# Refining a helical minibinder against the viral regulator B-115

A tyrosine on an N-terminal loop marked the site, beside a helix that mixed hydrophobic side chains with arginines and lysines. The target was B-115, an uncharacterized helix-turn-helix transcriptional regulator from Sulfolobus spindle-shape virus 1.

Target sequence: MTEYNANSIRAKILRRKILQLIAENYVLSASLISHTLLLSYATVLRHLRILNDEGYIELYKQGRTLYAKIRDNAKQIQILNSELEGFKNVSGKPILTKDETPKEFGKKDSLTQRG

Starting binder, 73 residues: NEETAELNSPAFNAAAQIFVRIVPLLKRQKAEGTRDSDEEIRRLYREFLRIARRNGLRELPIFFREVVREILQ

Every structure and binding outcome here was computed by a model, and none was measured experimentally.

At the start, the binder's first helix lay against target Arg10, Ile13, Leu14 and Lys17. Its second ran from target Arg10 to that tyrosine, Tyr4, and its fourth covered target Ile9, Lys12 and Arg16. Each trial mutated the best design so far, called the baseline, and was compared with it.

## Trial 1

Predicted binding deteriorated after T4W + R65W + R69L + E70F. Binder Thr4 had hydrogen-bonded to the backbone of target Leu37, while the three fourth-helix residues had made little or no contact. The mutant could not be placed reliably, so the cause stayed unknown, and the baseline stood.

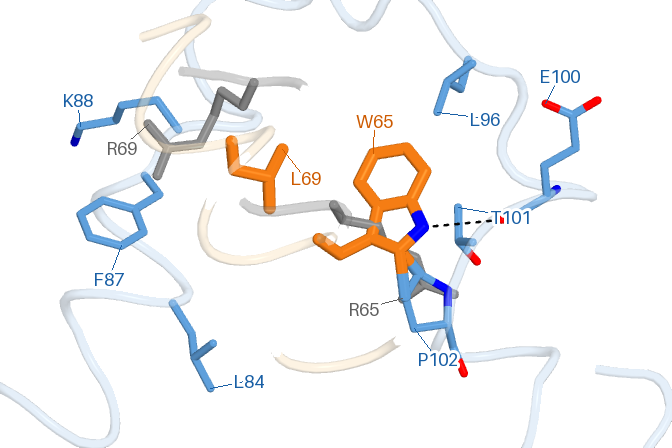
R65W and R69L, with old side chains gray, new ones orange, and target residues including Leu84, Phe87 and Leu96 blue. These views use one predicted model apiece and draw its polar contacts as dashes; the text follows the consensus of the predictions, so the two can differ.

## Trial 2

Against the baseline, T4V + K27E + E59D + F63E was a wash in the prediction and was not kept. Binder Glu63 formed salt bridges with target Lys12 and Arg16 but gave up the phenylalanine's contacts with target Tyr4 and Ile9, so charge pairing may have offset lost packing. Binder Val4 likewise traded a hydrogen bond for contact with target Leu14 and Leu39.

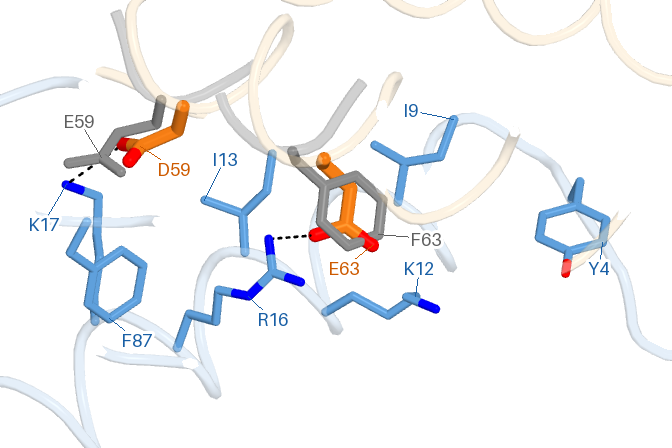
F63E and E59D, with target Tyr4, Ile9, Lys12, Ile13, Arg16 and Lys17.

## Trial 3

For E3F + N13D, the computed verdict was a gain, and both mutations entered the baseline. Binder Glu3 had rested only against target Lys17, whereas Phe3 also covered target Ile13 and Leu14, a hydrophobic patch suited to an aromatic ring. Binder Asp13 turned a hydrogen bond with target Arg10 into a salt bridge, adding charge without adding bulk. Either mutation could have supplied the benefit.

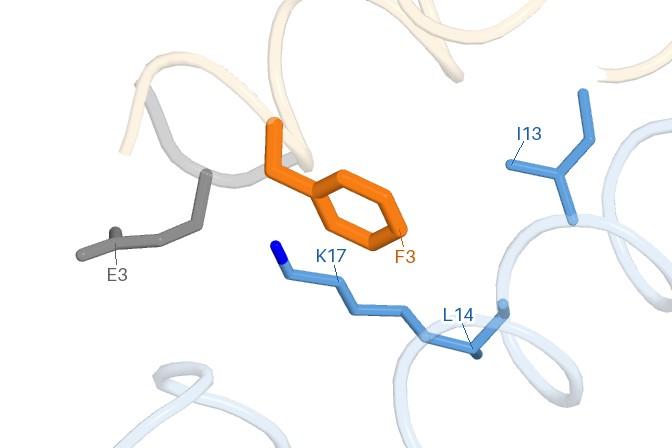
E3F, with the old binder overlaid on the new pose, beside target Ile13, Leu14 and Lys17.

## Trial 4

Under N8Q + Y45V + R46L + F63W, modelled binding was far worse, and the set was discarded. Binder Phe63 had nestled among target Tyr4, Ile9, Lys12, Ile13 and Arg16. Tryptophan may have been too large for that space, but with four mutations and no trustworthy pose, this remained a guess.

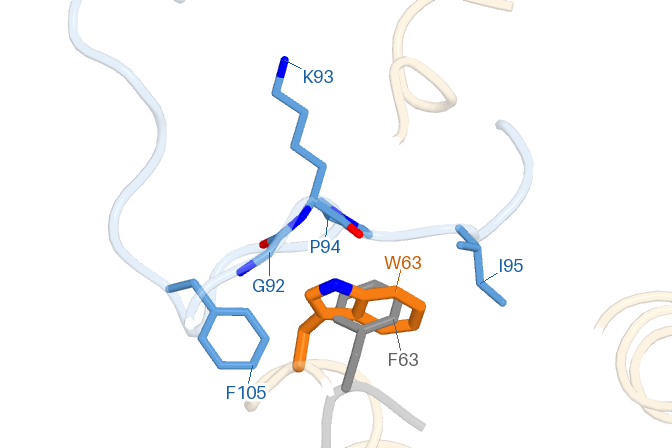
F63W, with the old binder overlaid on the new pose, and target Lys93, Pro94, Ile95 and Phe105.

## Trial 5

Carrying N1V + D13Y + F19M + Y45I, the binder was expected to bind about as before, so the baseline stayed. Binder Tyr13 replaced the salt bridge to target Arg10 with a hydrogen bond and lay against that arginine and target Ala6. Binder Met19 reached target Tyr4 as well as Ile9. The added packing may have made up for the lost charge pair.

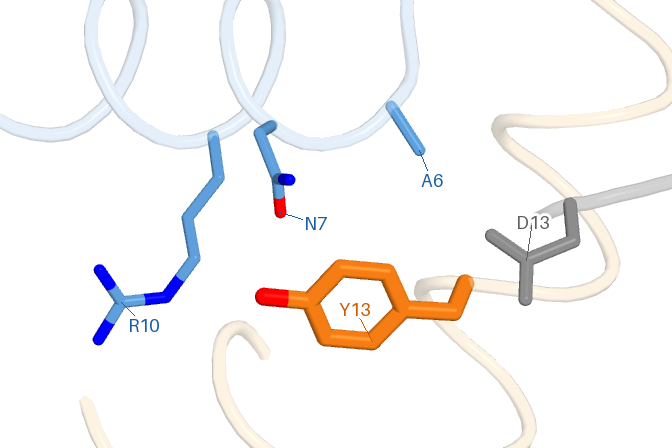
D13Y, with target Ala6, Asn7 and Arg10.

## Trial 6

Predicted binding remained comparable after F19S + D38S + Y45N + F64L, and none was adopted. Binder position 19 exchanged packing against target Ile9 for a hydrogen bond to target Tyr4, suggesting that a ring was dispensable there. Binder Asn45 and Leu64 met Leu96 in the target's C-terminal tail as the pose shifted.

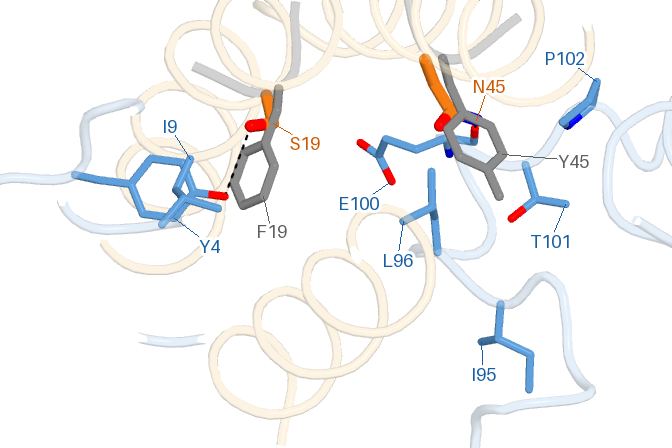
Y45N and F19S, with target Tyr4, Ile9, Leu96 and Glu100.

## Trial 7

Relative to the baseline, Y45L + R65A was a computed loss and was dropped. Binder Tyr45 had leaned on target Phe105, but Leu45 only grazed target Ile95, and binder position 65 moved from target Leu96 to Ile95. Binder Ile41 also left target Phe105. Reduced packing might have contributed, although similar losses had been tolerated in trials 5 and 6.

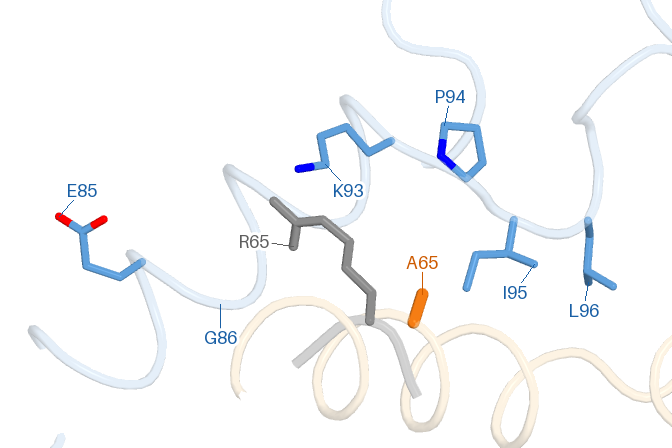
R65A, with target Glu85, Pro94, Ile95 and Leu96.

## Trial 8

The predicted verdict on V20A + F63Y was a gain, and the pair was carried forward. Binder Tyr63 kept the ring's contacts with target Ile9, Lys12, Ile13 and Arg16 while releasing target Tyr4, which the smaller binder Ala20 still touched. In the shifted pose, binder Ala16 reached target Ile9 and binder Leu7 regained target Ile13. Alanine may have let the second helix settle closer, or the new hydroxyl may have suited its charged neighbours.

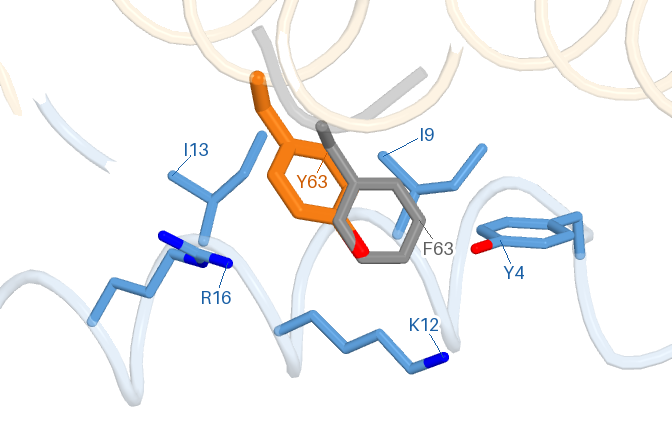
F63Y, with target Tyr4, Ile9, Lys12, Ile13 and Arg16.

## Trial 9

With L7E + D13N + F19M + Y45L, modelled binding was far worse, and the baseline held. Binder Leu7 had fitted against target Arg10, Ile13 and Leu14. Its replacement paired with target Lys17 but abandoned both hydrophobic residues, and binder Phe3 lost target Ile13 and Lys17. Binder Asn13 also reduced the salt bridge with target Arg10 to a hydrogen bond. Putting a charge on the hydrophobic patch was a plausible cause, though not one tested alone.

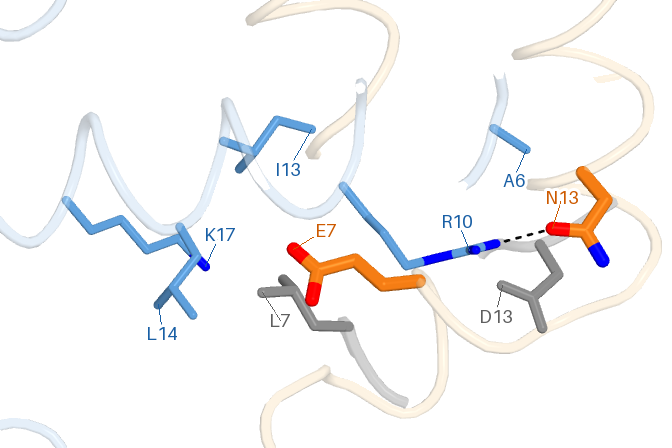
L7E and D13N, with target Ala6, Arg10, Ile13, Leu14 and Lys17.

## Trial 10

Given F3E + A20V + Y45L + Y63F, the binder was expected to bind less readily, and the set was rejected. Three of these mutations restored starting residues. Binder Glu3 formed a salt bridge with target Lys17 but no longer covered target Ile13 and Leu14, and binder Ala16 lost target Ile9. The result supported the earlier substitutions as a group without separating them.

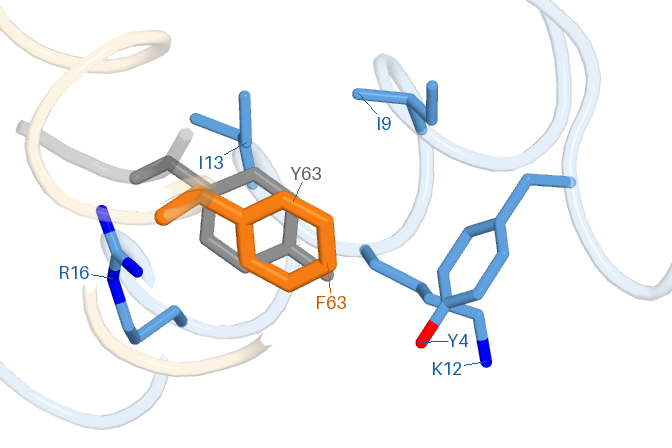
Y63F, with target Tyr4, Ile9, Lys12, Ile13 and Arg16.

## Trial 11

After T4V + K27Q, predicted binding remained comparable, leaving the baseline unchanged. Binder Val4 lacked threonine's hydroxyl and lost the hydrogen bond to the backbone of target Leu37, while binder Gln27 settled against target Met1. Either that bond mattered little or new contacts compensated for it.

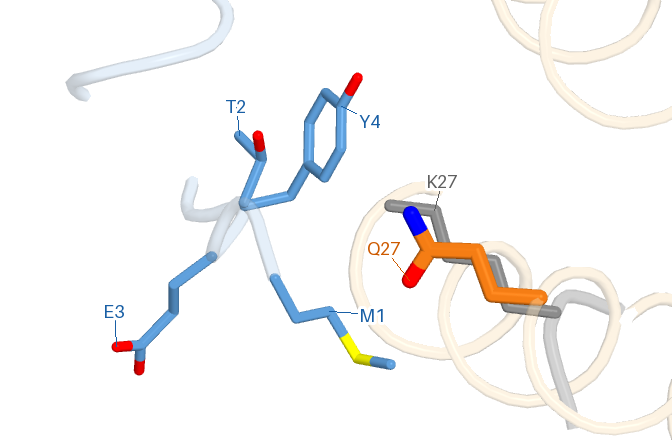
K27Q, with target Met1, Thr2, Glu3 and Tyr4.

## Trial 12

The computed outcome for T4V + I62E was a loss against the baseline, and neither was retained. Binder Val4 again lost the hydrogen bond to target Leu37. Binder Glu62 lay against target Phe87 and Val90, hydrophobic surroundings that generally suit a carboxylate poorly. That placement may have been costly in this pose, but the contacts gave no firm explanation.

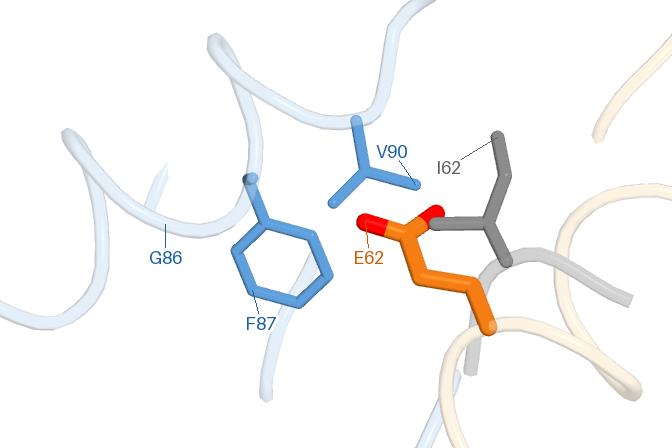
I62E, with target Gly86, Phe87 and Val90.

## Trial 13

For N1S + I62E, the modelled verdict was neutral, and the baseline stayed. Binder Ser1 merely brushed target Leu38, as asparagine had. This time binder Glu62 made no lasting contact with the target, which suggested that glutamate was not harmful in itself at this position.

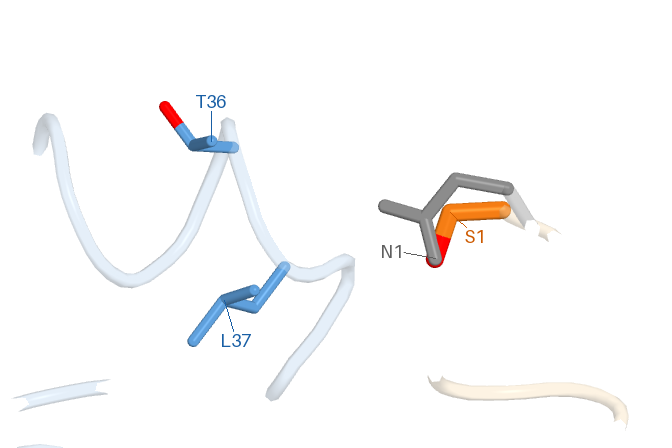
N1S, with target Thr36 and Leu37.

## Trial 14

Under Y45L + R65K, predicted binding was essentially unaffected, and the pair was set aside. Binder position 45 had no stable contact before or after, and position 65 kept its positive charge while moving from target Pro102 to Val90. Contacts with the target's tail had again rearranged without apparent benefit.

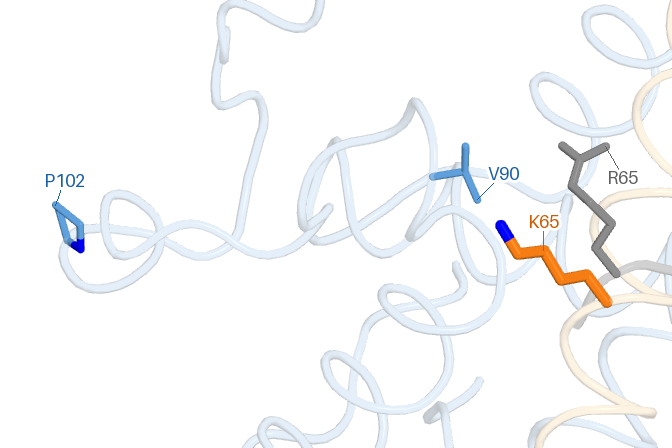
R65K, with target Val90 and Pro102.

## Trial 15

Bearing N1S + E6L + V23A + P24A, the binder was expected to bind slightly more readily and became the baseline. Binder Ala23 still touched target Tyr4, whereas binder Ser1, Leu6 and Ala24 made little or no contact. As the pose shifted, binder Lys27 hydrogen-bonded to the backbone of target Thr2, and binder Glu59 and Leu60 met target Ile13. Alanine favors helices more than valine or proline does, so a more regular second helix may have helped.

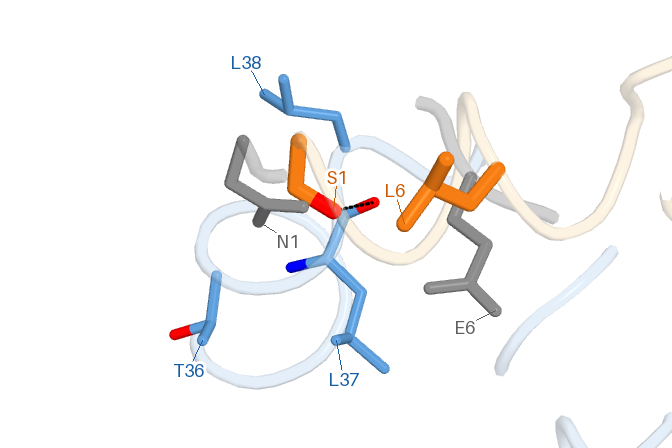
N1S and E6L, with target Thr36, Leu37 and Leu38.

## Trial 16

Predicted binding improved after Q17N + K27Q + P61E + I62E, and all four were kept. Binder Gln27 preserved the hydrogen bond to target Thr2 and added packing against target Met1. Binder Asn17, Glu61 and Glu62 made marginal contact at most. Removing a helical proline or adding negative charge opposite a basic target could have helped, but the contacts did not settle it, and K27Q had been part of a neutral pair in trial 11.

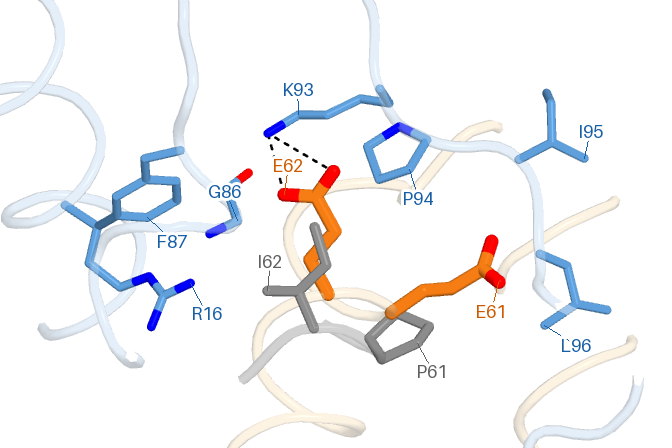
I62E and P61E, with target Arg16, Gly86, Phe87 and Lys93.

## Trial 17

Compared with the baseline, D38A + Y45K was a computed wash and went no further. Neither position, both on the binder's third helix, held a steady contact before or after. That fitted their tolerance of quite different chemistry, and a new salt bridge between binder Arg69 and target Glu85 brought no evident advantage.

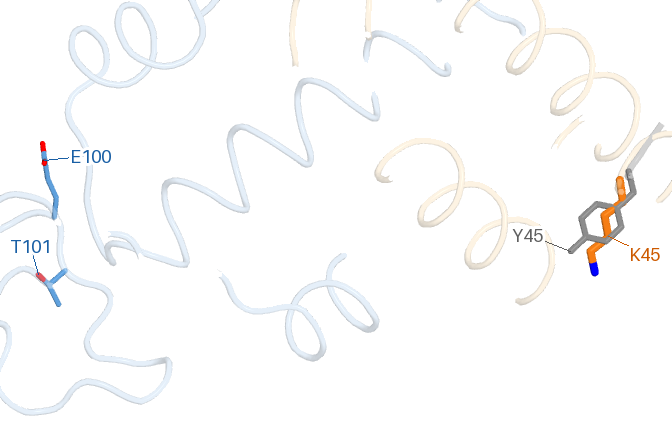
Y45K, with target Glu100 and Thr101.

## Trial 18

On F3V + A20V + Q27K + Y45L, the predicted verdict was a large loss, and the baseline stood. Binder Val3 touched target Lys17 but not Ile13 or Leu14, suggesting that this position needed reach as well as hydrophobicity. Binder Val20 kept alanine's partners, yet its neighbours Ala16 and Ala23 lost target Ile9 and Tyr4, respectively. Its branched side chain may have pushed the second helix outward.

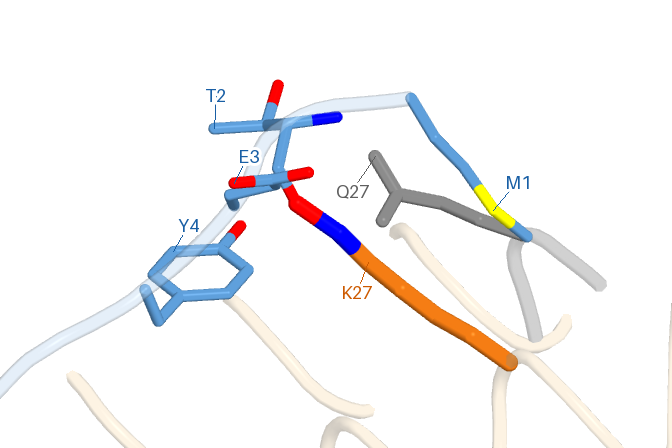
Q27K, with target Met1, Thr2, Glu3 and Tyr4.

## Trial 19

With E2P + A23V + Y63E + R65D, modelled binding was worse, and the set was dropped. Binder Glu63 again paired with target Lys12 and Arg16 at the expense of target Ile9. Binder Ala16 also lost that isoleucine, and binder Gln27 left target Met1. Glutamate at position 63 had been tolerated in trial 2, so the loss might have reflected the different baseline or the accompanying mutations.

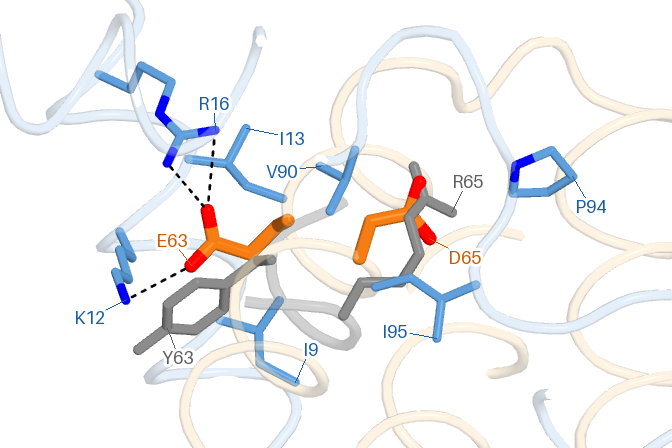
Y63E and R65D, with target Ile9, Lys12, Ile13, Arg16, Val90 and Ile95.

## The resulting design and its lessons

The best design came from trial 16 and was predicted to bind far better than the start, with a confidently modelled interface. It carried N1S + E3F + E6L + N13D + Q17N + V20A + V23A + P24A + K27Q + P61E + I62E + F63Y.

Final binder: SEFTALLNSPAFDAAANIFARIAALLQRQKAEGTRDSDEEIRRLYREFLRIARRNGLRELEEYFREVVREILQ

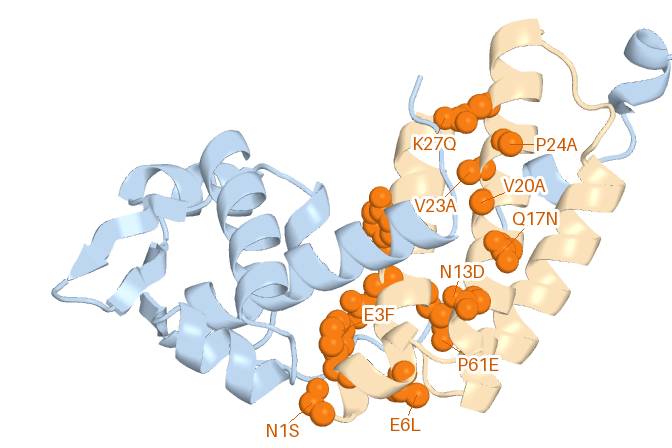
The whole final complex, with the target pale blue, the binder pale orange, and side chains that differ from the start as orange spheres.

Because mutations always came in groups, each positional preference was an inference. The predictions most consistently favored covering target Ile13 and Leu14 with large hydrophobic side chains, here binder Phe3 and Leu7, with binder Phe12 and Leu60 adding contact to the isoleucine. They also favored a polar partner for target Arg10 at binder position 13, where aspartate was retained and tyrosine tolerated. At binder position 63 they favored tyrosine, spanning target Ile9, Lys12, Ile13 and Arg16, while binder Glu66 paired with that arginine.

Toward the target's N terminus, the predictions favored small side chains. Alanines at binder positions 16, 20 and 23 lay along the stretch from target Ile9 to Tyr4, and binder Gln27 met target Met1 and Thr2. Contacts with the target's C-terminal tail came and went without dependable benefit.

The predictions disfavored sets that put a charged or short side chain at binder position 3, a charge at 7, valine at 20 or tryptophan at 63, and no set that traded hydrophobic coverage at 3, 7 or 63 for a salt bridge came out ahead.